# Fitting a nanobody to the UPF0102 protein DD619_00175

The target was the UPF0102 protein DD619_00175, from Alphaproteobacteria: MNNYHSGKWAEFLARMYLRLHGYRIIAKNITVGRGTTAGEIDIIACRHKCLVFAEVKKRRTLDEAAYAITRKQQLRLIKGAEVFAGSHPEYKNYDLRFDAILVRLPFTVKHLPNAWTA

The starting binder was a 120-residue nanobody: QVQLQESGGGLVQAGGSLRLSCAASGSSSGLDDDDWDRQAPGKQRELVATITSPGKAVYADSVKGRFTISRDNAKNTVYLQMNSLKPEDTAVYYCNALIDINGNIGLNYWGQGTQVTVSS

The predicted pose of the binder on its target:
Amino acid sequence: MNNYHSGKWAEFLARMYLRLHGYRIIAKNITVGRGTTAGEIDIIACRHKCLVFAEVKKRRTLDEAAYAITRKQQLRLIKGAEVFAGSHPEYKNYDLRFDAILVRLPFTVKHLPNAWTA
Amino acid sequence: QVQLQESGGGLVQAGGSLRLSCAASGSSSGLDDDDWDRQAPGKQRELVATITSPGKAVYADSVKGRFTISRDNAKNTVYLQMNSLKPEDTAVYYCNALIDINGNIGLNYWGQGTQVTVSS
């Protein structure tokens, strides 16, 4: 398996983890915004009127990935979430949440709800 | 745009079999993940099976060994073969598909559901 296949497998594991925990997947790898302020969102999911914007991190250890997302990256993700929510009025009454999903191949997943805030 | 059409539900006796189909129509998008979920009366929706675009499948523990998810990419159709059915499998079964728009970006679509009823 090359890095492309291992990266797609990690993303699949993250989506499967969420599905097993009652989330519905709405979108993957969606780019929102324009130019250098564009944000890419790895997973958009929902559960219990909460719209979740999740970043998937593939790491050799699960402990270190919790610190991997810089404030700049967080702000890009927040901007992307606002653009997405603004263009989808069906979710206007949903709470927004930003999660990290840490994956150590081949099968280990750790979900960090509320990994950052606006 | 994209529409998911479920079929194959119905009434069957315990120990019997059913095959559910979920056909995607509309755009010429590619299928990525496909799922079957189910919801029994008064219960939460639960994942039954999922299949990736390369064909790897994952099953809920309650259906392993009895259900098989498969995909026909030429027809944009996902199947759920349900064997050795039990009364506890009675539920509305929903398909959903994560559809690639440009080989990377994916959007999820849901079907309307099909009823499966397993009598004792």

Residues are numbered sequentially along each chain, not by an antibody scheme. All structures and outcomes here are computed predictions, plausible but unverified by measurement.

The site had two parts. A helical face of the target presented W9, F12, M16 and L20 alongside the positively charged R15 and R19. Next to it, a strand ran from R24 to K28 and continued into a loop at N29, I30 and T31. The nanobody met the helical face with its acidic CDR1, its CDR2 and some framework, while CDR3 lay along the strand.

Each step made one or two swaps in the best design so far, called the reference, and was compared with it.

## CDR3 and its neighbours around target R15 and K28

Step 1 was D33S/L98M. The binder's D33, in CDR1, had formed salt bridges with target R15 and R19 and rested against F12, while its L98 lay against R15 and K28. The predicted effect on binding, judged against the reference, was a large reduction. The variant had no reliable placement on the target, so its contacts could not be read. Losing a negative charge beside the arginines could have been costly, as could the more flexible methionine, but the two were not separated.

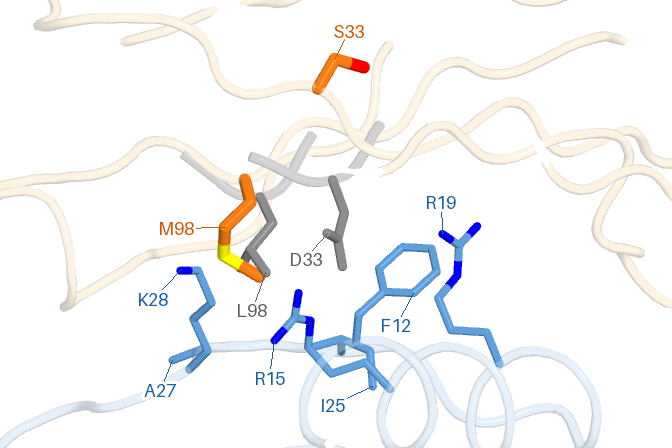
D33S/L98M near target F12, R15, R19 and K28, with old side chains in gray, new ones in orange and target residues in blue. In every panel, a dashed line is a polar contact in that particular model; the description keeps to bonds found in a majority of the models.

Step 2, L98Q/G106Y, again changed the leucine beside target R15 and K28, along with the binder's G106, whose backbone had hydrogen-bonded to that of K28. Computed against the reference, the outcome was strongly negative for binding, and the docking was uncertain. Glutamine may have been a poor substitute where leucine covered the greasy stems of arginine and lysine, though the tyrosine's share was unknown.

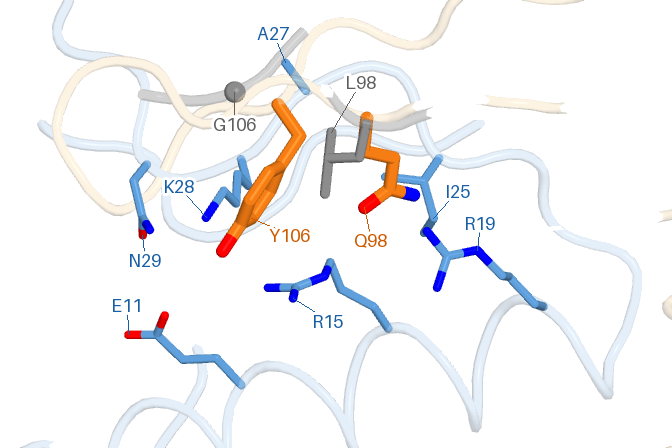
L98Q/G106Y laid onto the earlier design's pose, near target R15, I25, A27, K28 and N29.

Step 3 made the single swap L107T, at a CDR3 leucine that had only grazed target I26, A27 and I30. In its presence, predicted binding appeared diminished, and no dependable binding arrangement emerged. Such light contacts hardly explain the loss. Perhaps the smaller, more polar threonine supported the loop less well beside this hydrophobic patch.

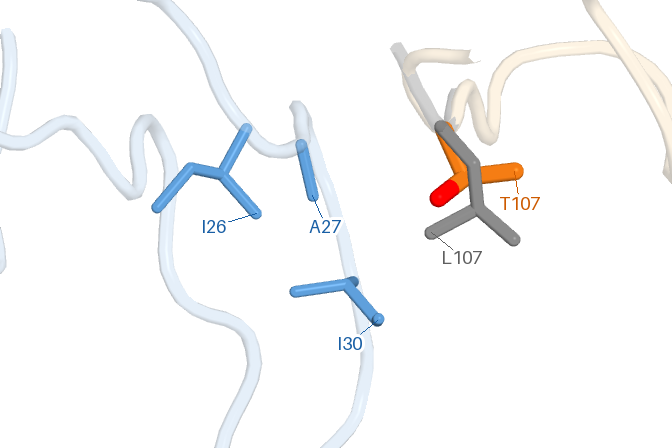
L107T beside target I26, A27 and I30.

Step 4 combined V58F/G106S. The binder's V58, in CDR2, had sat against target F12 and M16, and G106 had made its backbone bond to K28. The computed result was much weaker binding, with the nanobody's position left in doubt. Phenylalanine might have crowded the helix, or serine might have changed the loop's preferred shape.

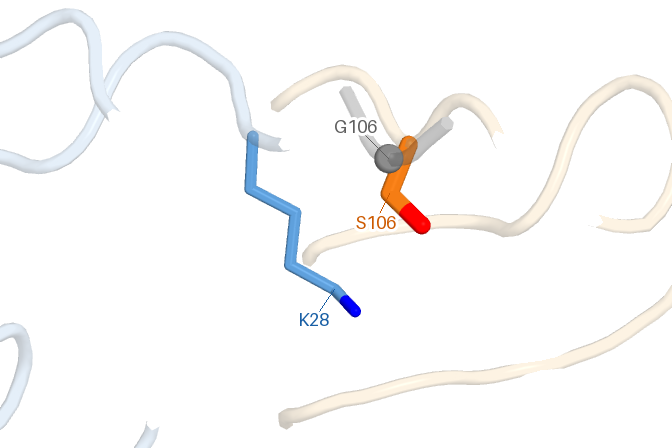
The G106S swap beside target K28.

## CDR2 at target F12

Step 5 was T52N, at a binder threonine that had leaned on target F12. The predicted effect on binding was an improvement, and this design became the reference. Asparagine touched the same ring, so the contacts do not explain the gain. Its small, flat amide may simply have suited that spot better than a branched threonine.

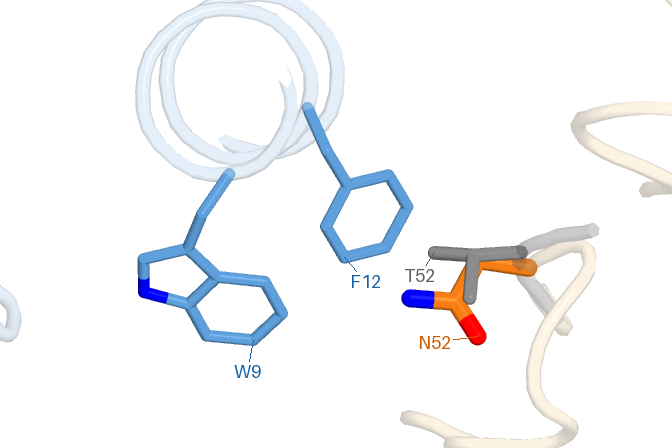
T52N beside target W9 and F12.

## The charged patch and the strand edge

Step 6 tried L98G alone, removing the binder side chain that had lain against target R15 and K28. The computed outcome was strongly negative for binding, and the complex could not be placed with confidence. This time the loss belonged to position 98. Glycine offers almost no packing surface and loosens the backbone, so the leucine probably filled space at the interface, steadied CDR3, or both.

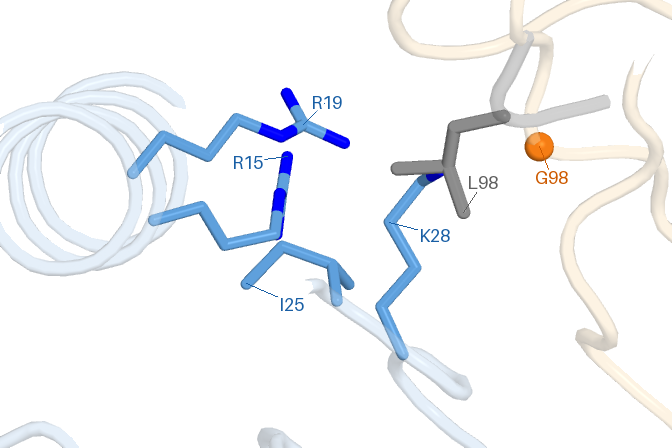
L98G near target R15, R19, I25 and K28.

Step 7, L98D/G106R, put charges in place of that same leucine and of the glycine bonded to target K28. With the pair present, predicted binding appeared greatly diminished, again without a trustworthy arrangement. An aspartate might seem a natural partner for target R15 and K28, but it gives up leucine's hydrophobic bulk. The new arginine also brought positive charge toward an already positive surface. Either could have been responsible.

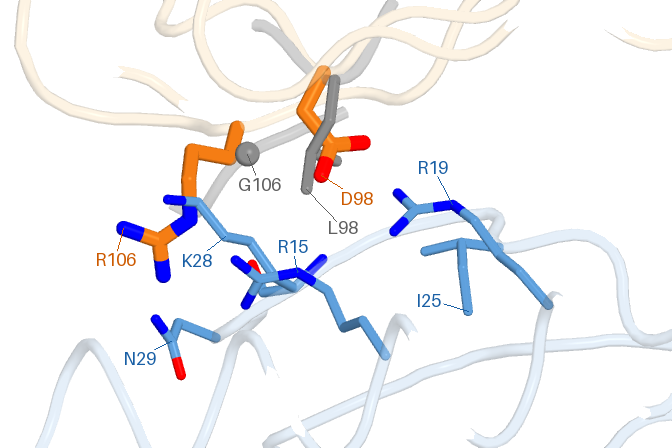
L98D/G106R laid onto the earlier design's pose, near target R15, R19, K28 and N29.

Step 8 was I105N. In the current reference, this CDR3 isoleucine only brushed target K28 and N29. The computation gave essentially unaltered binding, and the reference stayed. Asparagine skimmed the same residues and I30, which suggests that neither side chain was doing much in this version of the loop.

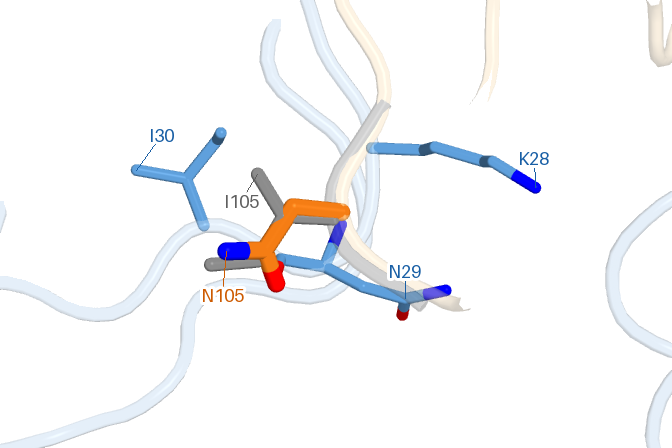
I105N near target K28, N29 and I30.

Step 9, D100N/G106E, changed two binder residues that had met target K28, D100 through a salt bridge and G106 through its backbone. The predicted effect on binding was a large reduction, with no convincing placement. The pair preserved net charge, so where the charge sat may have mattered, or glutamate may have suited the loop poorly.

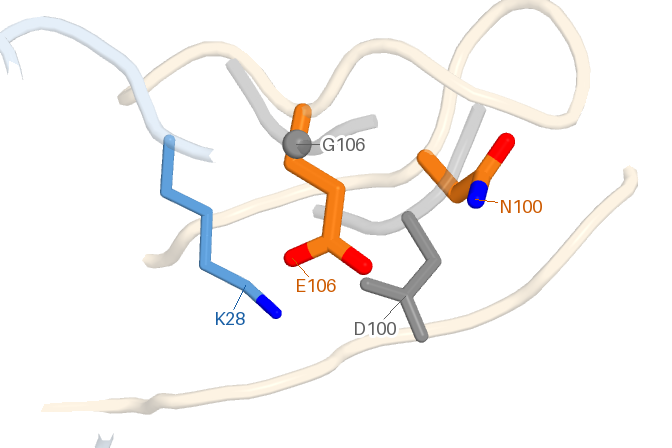
D100N/G106E beside target K28.

Step 10 made D32G in CDR1, where the aspartate had formed salt bridges with target R15 and K28. Computed against the reference, the outcome was negative for binding. Glycine kept no lasting contact with the target, and a new hydrogen bond from binder N104 to target K8 did not make up the difference. The likely cost was the loss of a carboxylate well placed between positive side chains.

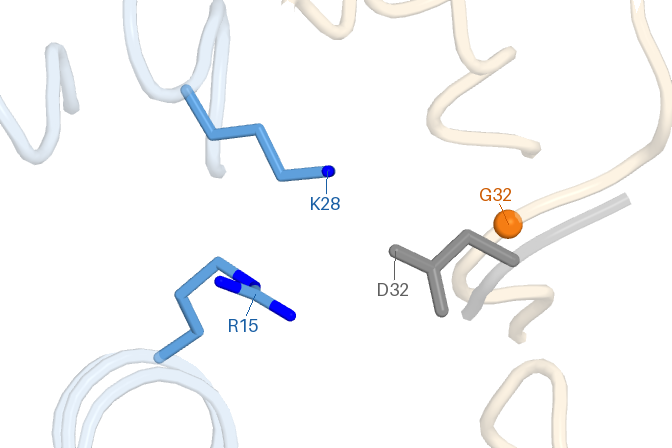
D32G near target R15 and K28.

Step 11 paired I105N/G106Y. The binder's isoleucine had been in faint contact with target K28 and N29, and the glycine had held the backbone bond to K28. With both swaps, predicted binding appeared greatly enhanced, and the variant became the reference.

Y106 kept the backbone bond and added side-chain packing against target K28. N105 now settled against target I30 and hydrogen-bonded to the backbone of T31. Elsewhere, binder N108 gained a hydrogen bond to the backbone of target I25, and V58 gained contact with F12. The binder gave up the D100 salt bridge to K28, the N104 hydrogen bond to N29 and the L98 contact with R15.

Since I105N alone had been neutral, the tyrosine evidently made the difference, though it may have needed the asparagine beside it. A plausible reading is that its ring covered the lysine's long stem and helped CDR3 reseat along the strand. Its failure in step 2 had come alongside the loss of L98, and without N52 or N105.

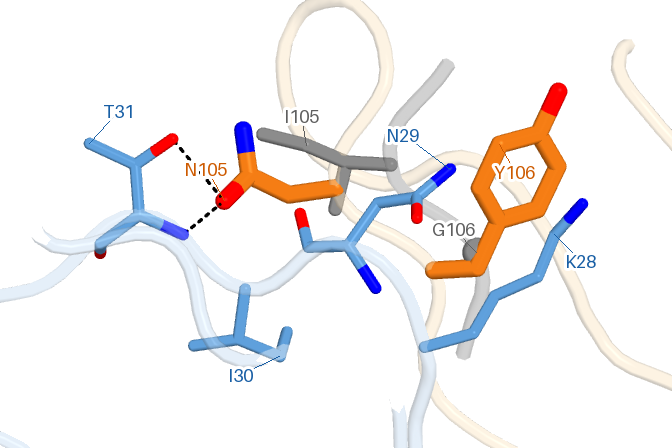
I105N/G106Y beside target K28, N29, I30 and T31.

## The rim and the target's N29–T31 loop

Step 12 was P54D/L107Y. The binder's P54, in CDR2, had made no stable target contact, while L107 had lightly touched I26, A27, I30 and F84. The computed result was about the same binding, so neither swap was kept. D54 formed a salt bridge with target K8, and Y107 pressed against A27, I30 and F84. Extra contacts need not bring a gain, perhaps because those at the rim must compete with water.

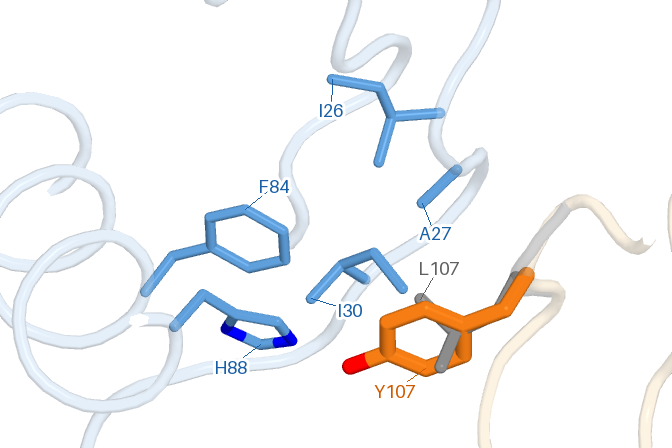
The L107Y swap near target I26, A27, I30 and F84.

Step 13 tried N104Y/N105Y. The binder's N104 had only grazed target N29, whereas N105 had rested on I30 and bonded to the T31 backbone. The predicted effect on binding was a large reduction. Y104 still just brushed N29, and Y105 kept the I30 contact but lost the hydrogen bond. That loss is a reasonable suspect, although two adjacent bulky rings could also have strained the loop.

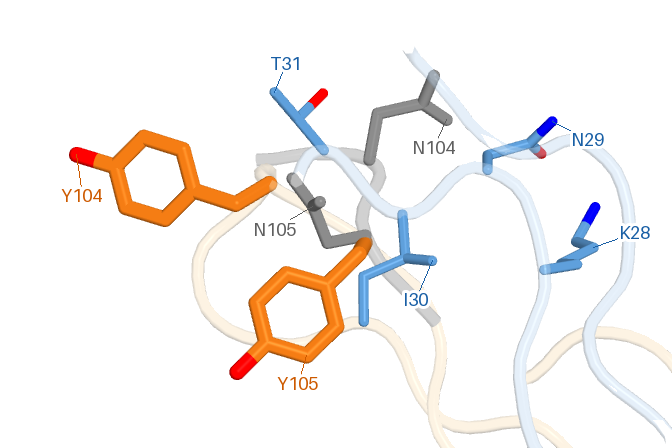
N104Y/N105Y near target K28, N29, I30 and T31.

Step 14, S53D/N104P, changed a CDR2 serine with no persistent target contact and the CDR3 asparagine that skimmed target N29. The computed outcome was negative for binding. D53 found no partner, and P104 made only glancing contact with N29 and T31. The contacts say little about why, though proline could have restricted the backbone just ahead of binder N105 and Y106.

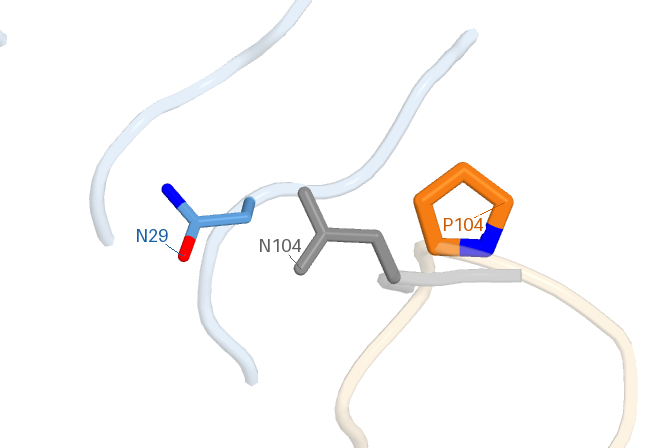
The N104P swap beside target N29.

## Along the target strand and across CDR1 and CDR2

Step 15 was N108L. This binder asparagine had nestled against target I25 and I26, bonding to the I25 backbone and pairing its own backbone with that of I26. With leucine present, predicted binding appeared diminished. The backbone pairing survived, and leucine touched R24 and I26, but the bond to I25 disappeared, as did the contact between binder L98 and target A27. Despite the neighbouring isoleucines, this spot seemed to need a side chain that could hydrogen-bond to the strand's edge.

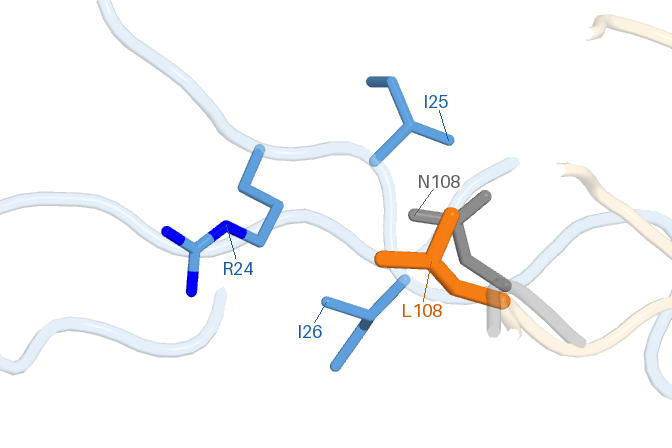
N108L beside target R24, I25 and I26.

Step 16 tested P54D by itself, at the CDR2 proline that stood clear of the target. Computed binding was essentially unaltered, and the swap was not kept. The aspartate made no steady contact, so the salt bridge to target K8 in step 12 was probably incidental. The result also suggests that L107Y had been roughly neutral there.

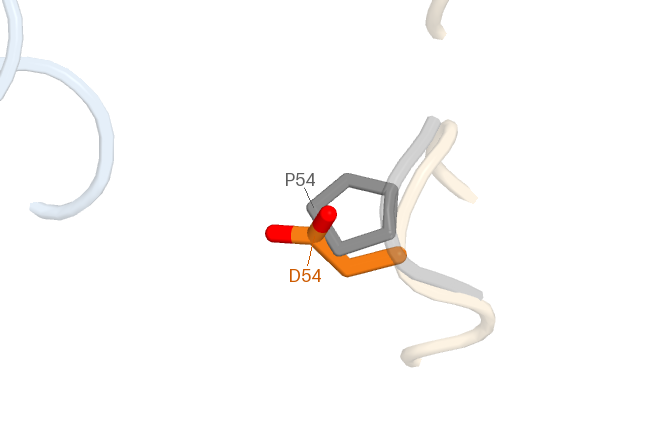
P54D, with no target residue close enough to be drawn.

Step 17 made L98F/Y106F. The binder's L98 now lay against target I25, A27 and K28, and Y106 met K28 with both backbone and side chain. The predicted effect on binding was a large reduction.

Both phenylalanines kept those contacts, with F98 also reaching target R15 and F106 reaching N29. The acidic residues rearranged, however. Binder D32 lost its salt bridge to R15 and its packing against K28, D33 left F12 and engaged K28, and D37 paired with R19. The larger ring at 98 may have displaced CDR1, but the missing tyrosine hydroxyl cannot be ruled out.

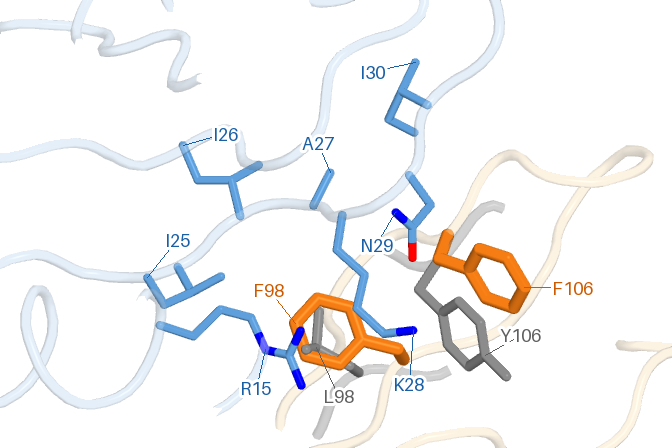
L98F/Y106F near target R15, I25, A27, K28 and N29.

Step 18 was S28I, at a serine in the binder's CDR1 that had no regular contact with the target. The computed outcome was flat for binding, leaving the reference in place. Isoleucine also stayed clear, so its added hydrophobic surface presumably had nothing to meet.

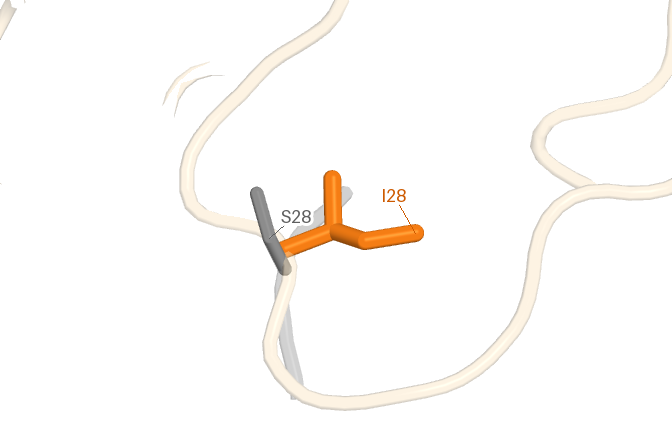
S28I, with no target residue near enough to be drawn.

Step 19 tried N52L, at the binder asparagine resting on target F12. In its presence, predicted binding appeared diminished. Leucine still touched F12, but binder D32 lost its salt bridge to target R15. Threonine, asparagine and leucine all reached the ring, so the differences probably lay in how each seated the surrounding loops, with greater hydrophobicity offering no advantage.

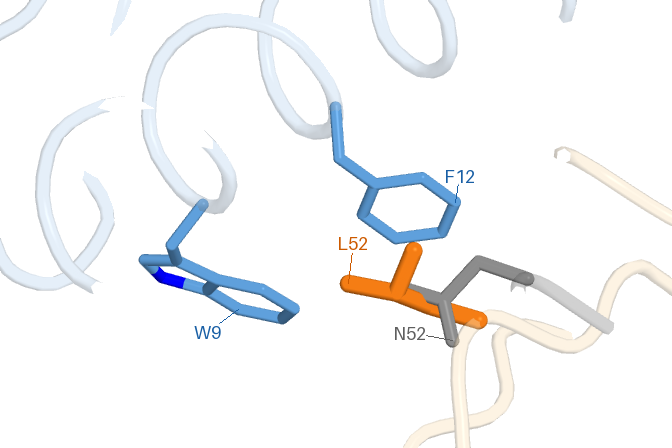
N52L beside target W9 and F12.

## What this target wants

The best design came from step 11 and carried T52N/I105N/G106Y. It had a confidently modelled interface and was predicted to bind far better than the start.

Its sequence was: QVQLQESGGGLVQAGGSLRLSCAASGSSSGLDDDDWDRQAPGKQRELVATINSPGKAVYADSVKGRFTISRDNAKNTVYLQMNSLKPEDTAVYYCNALIDINGNNYLNYWGQGTQVTVSS

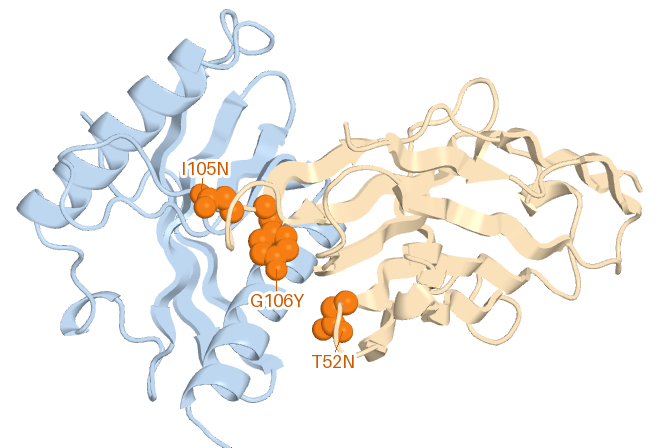
The whole final complex, with the target in pale blue, the binder in pale orange and the side chains that differ from the start as orange spheres.

On the helical side, the predictions favored acidic binder residues facing target R15, R19 and K28. D32 had the most direct support, with D33 and D35 completing the cluster. Asparagine was preferred at binder position 52, beside target F12. Binder L47, T50, K56 and V58 covered the rest of this face, though none was tested alone.

Along the strand, the predictions favored leucine at binder position 98, since every variant that replaced it fared far worse, although only glycine was tried alone. They favored tyrosine at 106, lying against target K28, together with asparagine at 105 to reach the T31 backbone. Asparagine at 108 supplied a similar bond to target I25, while the backbones of 106 and 108 paired with the strand. At 107, leucine or tyrosine served better than threonine.

The predictions argued against stripping the side chain from binder position 32 or 98, putting leucine in place of the asparagines at 52 or 108, and placing tyrosines at both 104 and 105. Swaps at the outlying positions 28 and 54 offered no predicted gain. What this target appeared to reward was well-placed negative charge, a snug fit around K28 and hydrogen bonds to its exposed backbone.